Side-chain swaps in a minibinder against a DUF504 domain-containing protein

Target, DUF504 domain-containing protein: MPDRKYIIESRRYIGEDGKTRFDKWVTNAKVVEIKHEEQYLVFFPLEGEYAGKKHYIPFSNIHIVREV

Starting minibinder: GNKKLSLSELLREFSLSFLQLISRLEEGIPIKDYIKEARETIKKGRELLSFFKSKNYKPKSEIDREYYENREELSKTIQKIINRLEEEIKKAEQ

Structure prediction before any mutation:
Amino acid sequence: MPDRKYIIESRRYIGEDGKTRFDKWVTNAKVVEIKHEEQYLVFFPLEGEYAGKKHYIPFSNIHIVREV
Amino acid sequence: GNKKLSLSELLREFSLSFLQLISRLEEGIPIKDYIKEARETIKKGRELLSFFKSKNYKPKSEIDREYYENREELSKTIQKIINRLEEEIKKAEQ
């Protein structure tokens, strides 16, 4: 079964340049852990600077999750 | 009551619910084992679409205003998620 990719987008924020920004990570769902009591998401990004490293996102920082 | 979530909070809950369902699907757990949760997620998605179609909606924060201004793109994404979940439910009921 092919591994589907998902994009996690963070909440928008205002960067130091005064422009609206957000973070984006590509992951597959098999490595995603949802920590309901602690209120954060754990996954391993497939691309970018942190590819292959465990990454943590608070639920409050999540904007949307979409399928690629 | 329990449904007084802001637009951003509702979208976040929808996205987390979807991710949890997809994580189970990708692990091979049949959707029939959590079909109620899948239907609840679809309901949240439809509520979001309704918010985005309302011309009387007044955002209460800058974040909610930005989300509402981006409603066309967000609605397309939300609809794709609903369609995916409905497909999985139909497969399980056949």

All structures and binding effects described here are computed, and it would take experiments to confirm them.

1. Problem: Leu16, on the binder's first helix, rests against target Phe59. What does the swap L16I do? Solution: Predicted affinity increases, and this variant becomes the current lead. Ile16 keeps the Phe59 contact and also reaches target Ile62, so its differently branched shape probably suits this hydrophobic patch better.

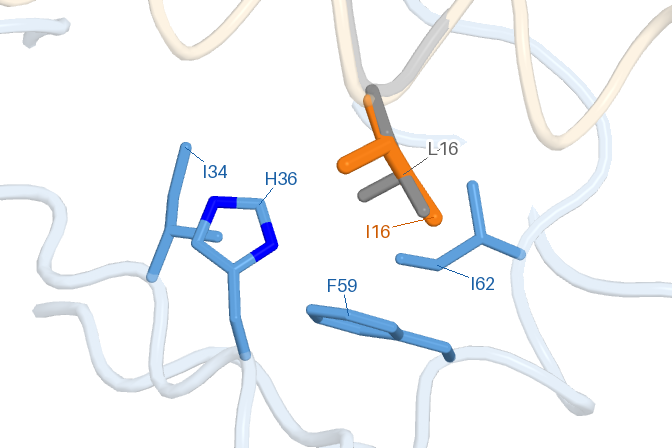
L16I, with the old side chain in gray, the new one in orange, and target Ile34, His36, Phe59 and Ile62 in blue. These views use one predicted model apiece and draw its polar contacts as dashes; the text counts only contacts that most of the models share.

2. Problem: Leu74, on the binder's third helix, only grazes target Ile64. How does L74M compare with the current lead? Solution: It is expected to be a much weaker binder. The variant has no reliable placement on the target, and so light an original contact does not explain so large a loss.

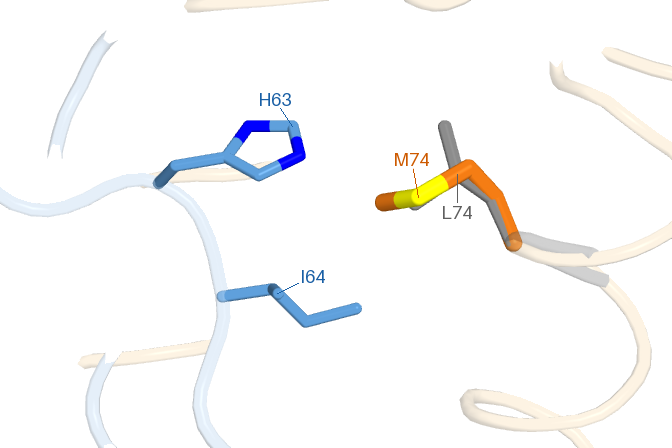
L74M overlaid on the earlier pose, near target His63 and Ile64.

3. Problem: Binder Leu19, on the first helix, nestles among target Val32, Leu41 and Val65. What follows from L19Y? Solution: The modelled interface deteriorates sharply, and the binder's position becomes uncertain. Tyrosine's ring and polar hydroxyl are probably too much for a hydrophobic site that accommodates leucine.

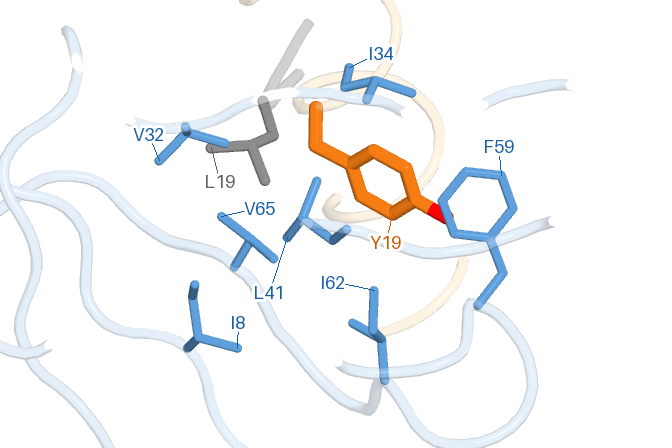
L19Y among target residues including Val32, Leu41 and Val65.

4. Problem: Ile22, on the binder's first helix, lies against target Tyr6. What is the effect of I22A? Solution: The swap is predicted to strengthen binding and joins L16I in the current lead. Ala22 still touches Tyr6, while binder Arg12, Ser23 and Glu26 gain packing against target Phe59, Ala29 and Arg4, respectively. The smaller side chain may let the whole helix settle more snugly.

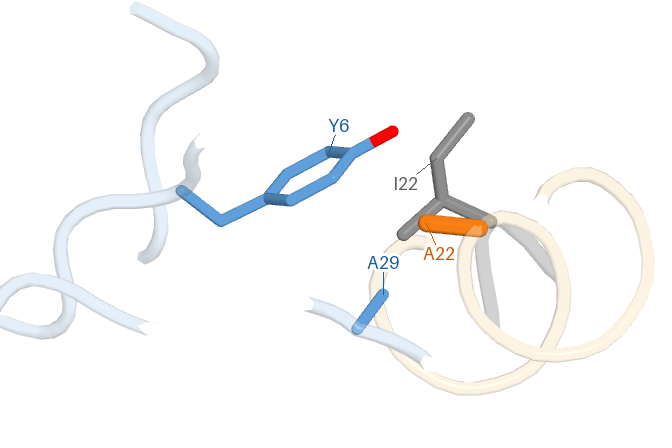
I22A beside target Tyr6 and Ala29.

5. Problem: Binder Arg84, on the third helix, forms a salt bridge with target Glu67, hydrogen-bonds to target Tyr6 and lies against the target's likewise positive Arg4. What happens when R84E reverses its charge? Solution: Predicted affinity decreases greatly. Glu84 pairs with Arg4 but brings negative charge close to Glu67, and binder Leu19 loses contact with target Ile34. The new ion pair apparently cannot replace arginine's bonds to Glu67 and Tyr6.

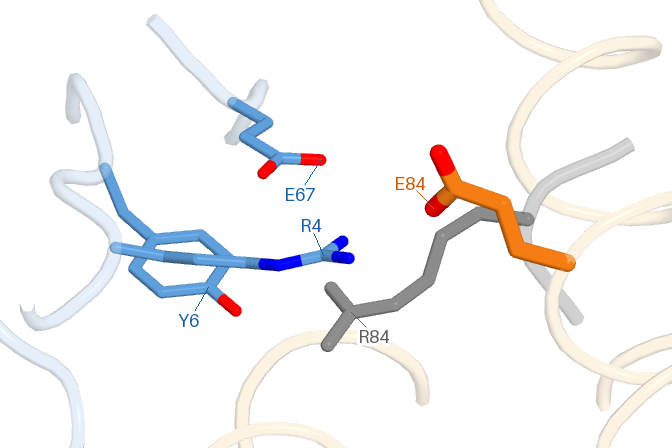
R84E with target Arg4, Tyr6 and Glu67.

6. Problem: Binder Ala22 touches target Tyr6. What comes of removing its methyl group with A22G? Solution: The variant is expected to be a far weaker binder. Gly22 only brushes target Tyr6 and Ala29, binder Leu19 trades target Ile34 for those residues, and binder Arg84 loses its hydrogen bond to Tyr6. The methyl probably supplies useful packing, and glycine's flexibility may also destabilize the helix.

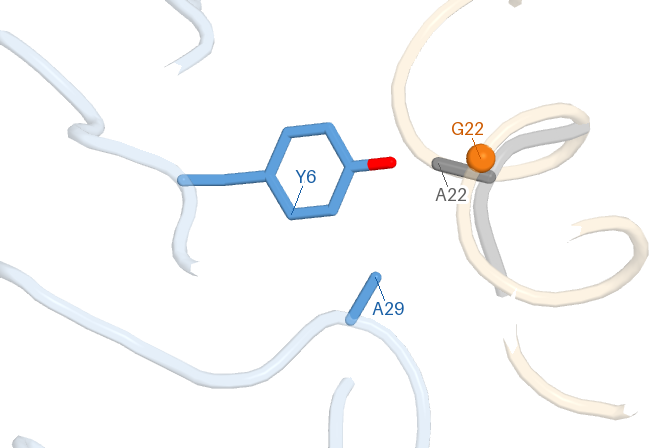
A22G next to target Tyr6 and Ala29.

7. Problem: Binder Glu26, on the first helix, hydrogen-bonds to target Tyr6 and lies against target Arg4 and Lys30, with the target's acidic Asp3 nearby. How does E26K fare? Solution: It is predicted to weaken binding severely. No dependable bound arrangement emerges. Lysine might suit Asp3, but it likely forfeits the hydrogen bond and is repelled by Arg4 and Lys30.

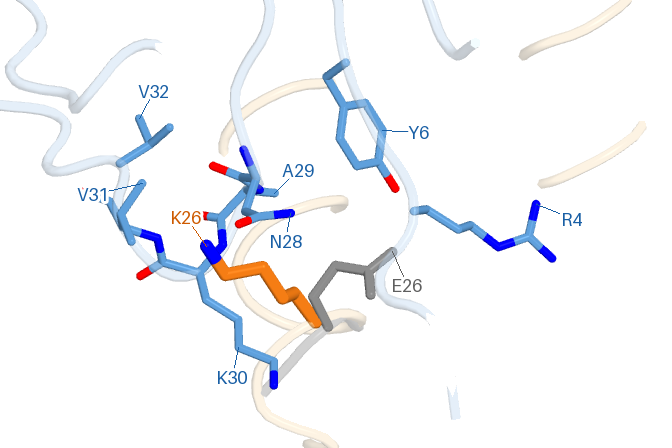
E26K overlaid on the earlier pose, with target residues including Arg4, Tyr6 and Lys30.

8. Problem: Binder Ile16 contacts target Phe59 and Ile62. What does I16E do there? Solution: The modelled interface deteriorates badly, leaving the binder without a clear position. The likely cause is the cost of stripping water from a carboxylate to press it against nonpolar side chains.

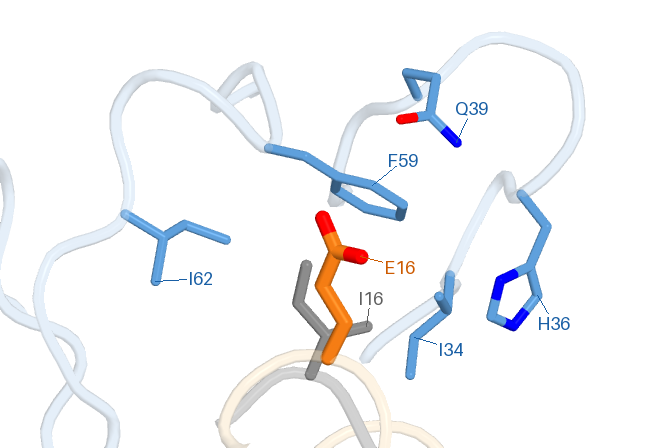
I16E overlaid on the earlier pose, with target residues including Phe59 and Ile62.

9. Problem: Binder Glu26 sits against target Arg4 and Lys30 and bonds to target Tyr6. What is the result of E26P? Solution: Predicted affinity decreases steeply. Pro26 keeps no consistent contact with the target, and the hydrogen bonds from binder Ser23 to target Ala29 and from binder Arg84 to Tyr6 disappear. New contacts elsewhere, with target Met1 and Thr20, do not compensate. Proline lacks a backbone NH and may also distort the helix.

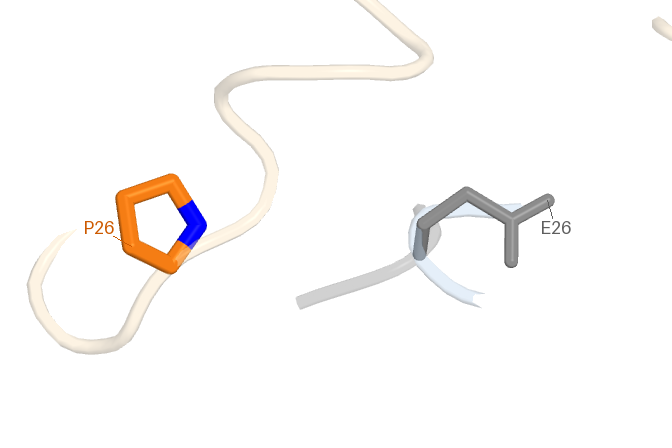
E26P, with the earlier binder overlaid on the new pose.

10. Problem: Leu11, on the binder's first helix, leans on target His63 and Ile64. How does L11S compare? Solution: This variant is expected to be a much weaker binder, and it cannot be placed with confidence. Serine is probably too short and polar to cover the surface that leucine buries.

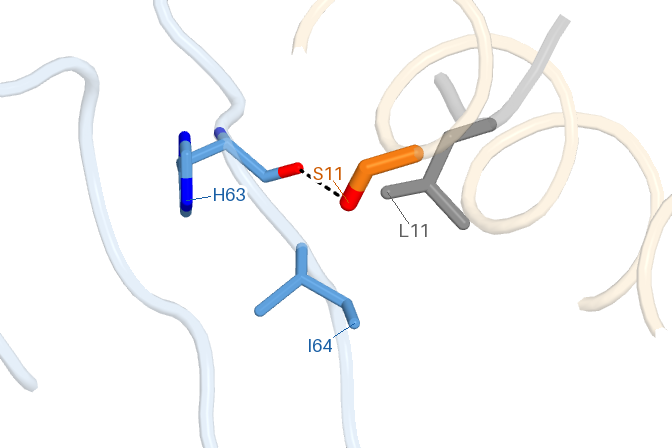
L11S beside target His63 and Ile64.

11. Problem: Binder Arg84 bonds to target Glu67 and Tyr6 while lying near target Arg4. What does the uncharged replacement R84M do? Solution: The swap is predicted to weaken binding greatly. Met84 makes only glancing contact with these residues, and binder Leu11 loses its packing on target His63. A long side chain alone seems insufficient without arginine's charged, hydrogen-bonding tip.

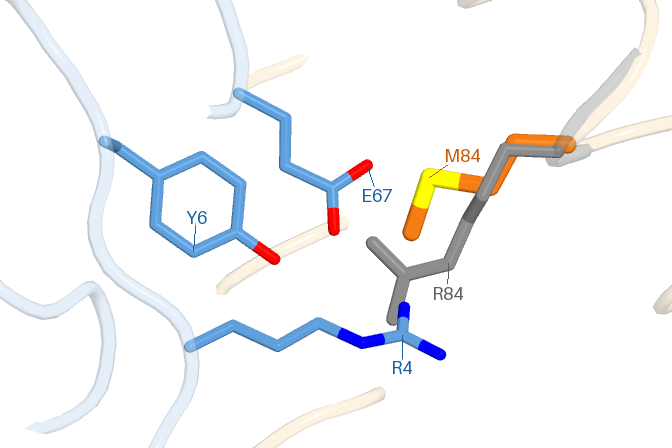
R84M with target Arg4, Tyr6 and Glu67.

12. Problem: Binder Ser15, on the first helix, fits against target Ile64 and Val65 and hydrogen-bonds to the Val65 backbone. What happens with S15D? Solution: The modelled interface deteriorates drastically. The binder docks differently, with Asp15 touching target Pro58 and Asn61 and hydrogen-bonding to target Ser60. A larger, charged group probably cannot take the hydroxyl's place against the target strand.

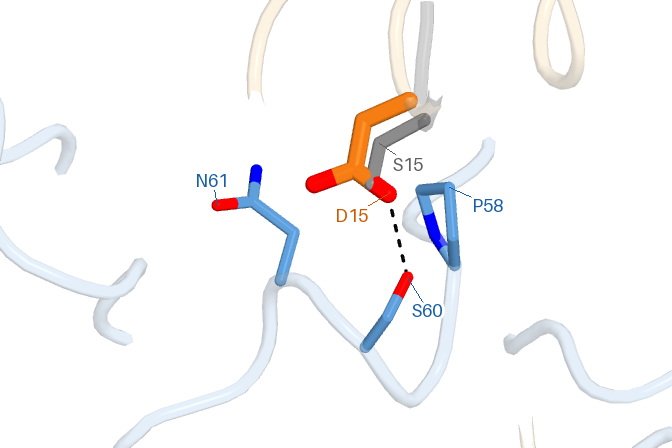
S15D near target Pro58, Ser60 and Asn61, with the earlier binder overlaid on the new pose.

13. Problem: Binder Ile16 covers target Phe59 and Ile62. How does a positive charge, I16K, fare there? Solution: Predicted affinity decreases sharply, and no well-defined complex results. Since glutamate also fares badly, this patch appears to favor a nonpolar partner over either charge.

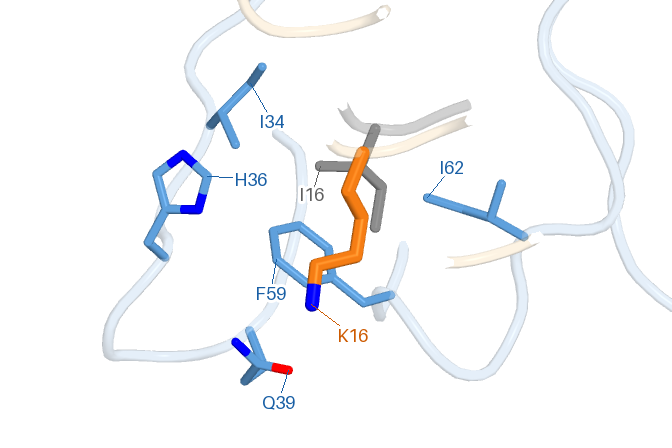
I16K overlaid on the earlier pose, with target residues including Phe59 and Ile62.

14. Problem: Binder Ser23, on the first helix, touches target Ala29 and hydrogen-bonds to its backbone. What follows from S23E? Solution: The variant is expected to be a far weaker binder. Glu23 merely skims target Ala29, Lys30 and Val32, and the hydrogen bond is gone. A short hydroxyl side chain likely suits this close approach better than a long acidic one.

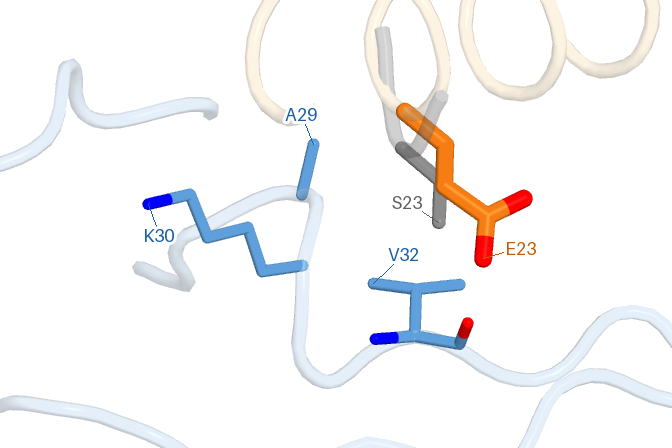
S23E near target Ala29, Lys30 and Val32.

15. Problem: Binder Ala22 meets target Tyr6. What if A22Y puts an aromatic ring there? Solution: The swap is predicted to weaken binding by a wide margin. Where the binder sits becomes uncertain, plausibly because the ring finds too little room between helix and target.

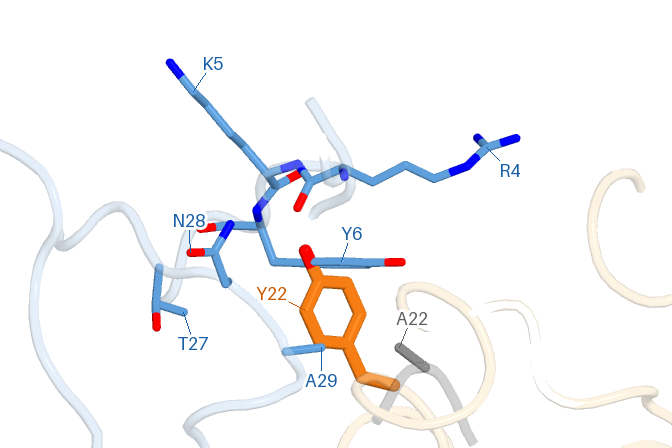
A22Y overlaid on the earlier pose, with target residues including Arg4, Tyr6 and Ala29.

16. Problem: A22M puts a long, flexible side chain where binder Ala22 rests on target Tyr6. What is the effect? Solution: The modelled interface deteriorates severely. Met22 hardly engages Tyr6, and binder Phe18, Leu19 and Ser23 lose interactions with target Tyr6, Val32 and Ala29, respectively. Despite gains that include a salt bridge from binder Glu26 to target Arg4, the added bulk seems to unsettle the helix's fit.

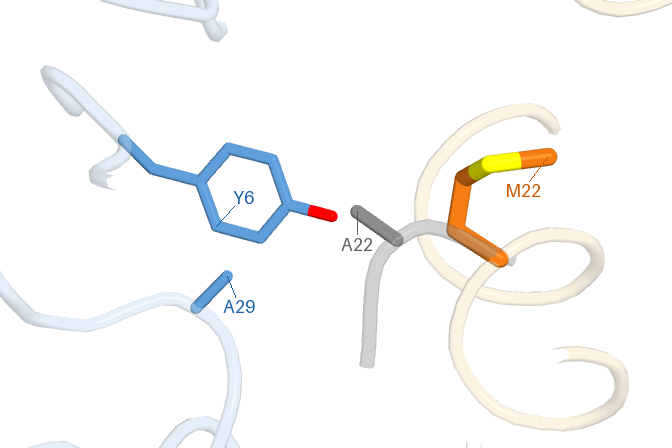
A22M beside target Tyr6 and Ala29.

17. Problem: Ile63, on the binder's third helix, makes only faint contact with target Arg11. What does I63E do? Solution: Predicted affinity increases, and the swap is carried into the current lead. Binder Glu63 forms a salt bridge with Arg11, which probably helps by turning a marginal contact into a complementary charge pair.

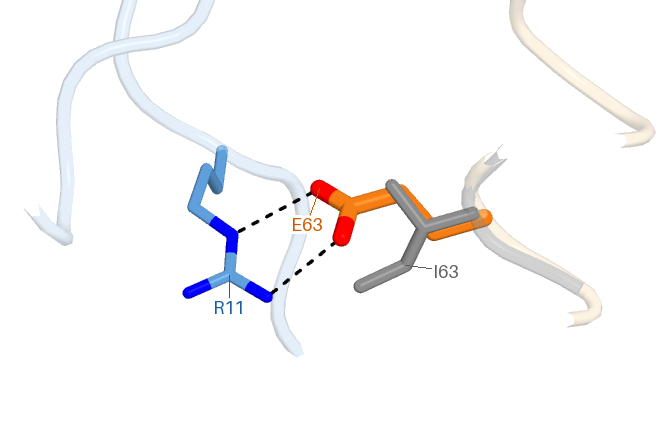
I63E with target Arg11.

18. Problem: In the current lead, binder Arg84 still bonds to target Glu67 and Tyr6, beside target Arg4. How does R84E fare in this setting? Solution: It is predicted to weaken binding, so arginine stays. Glu84 again lies near Glu67, this time without pairing with Arg4. Charge repulsion and the loss of arginine's bonds are the likely causes.

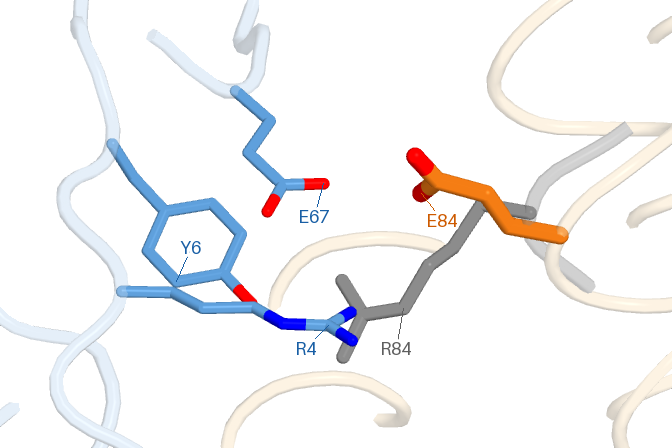
R84E in the binder carrying I63E, with target Arg4, Tyr6 and Glu67.

The best variant overall combines L16I, I22A and I63E. It is expected to be a much stronger binder than the starting design, and its interface is modelled with confidence.

Final sequence: GNKKLSLSELLREFSISFLQLASRLEEGIPIKDYIKEARETIKKGRELLSFFKSKNYKPKSEEDREYYENREELSKTIQKIINRLEEEIKKAEQ

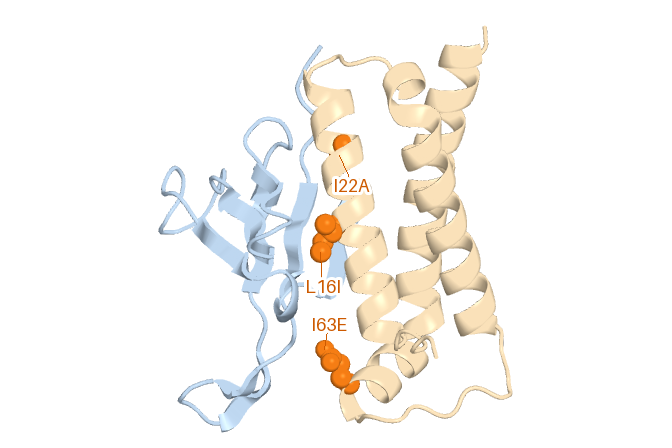
The whole final complex, with the target in pale blue, the binder in pale orange and the side chains that differ from the start as orange spheres.

Against this target, the predictions favor a first helix with a closely fitted hydrophobic face: binder Leu11 on target Ile64, binder Ile16 on target Phe59 and Ile62, and binder Leu19 among target Val32, Leu41 and Val65. Small residues suit the close approaches, with binder Ser15 and Ser23 bonding to the target backbone and binder Ala22 resting on target Tyr6. Around them, the favored polar contacts are binder Glu26 with target Tyr6, binder Arg84 with target Tyr6 and Glu67, and binder Glu63 with target Arg11.

On the binder, the predictions argue against serine at 11, either charge at 16, tyrosine at 19, acidic residues at 15 or 23, and both glycine and bulky side chains at 22. They also disfavor lysine or proline at 26, glutamate or methionine at 84 and, for reasons the contacts leave open, methionine at 74.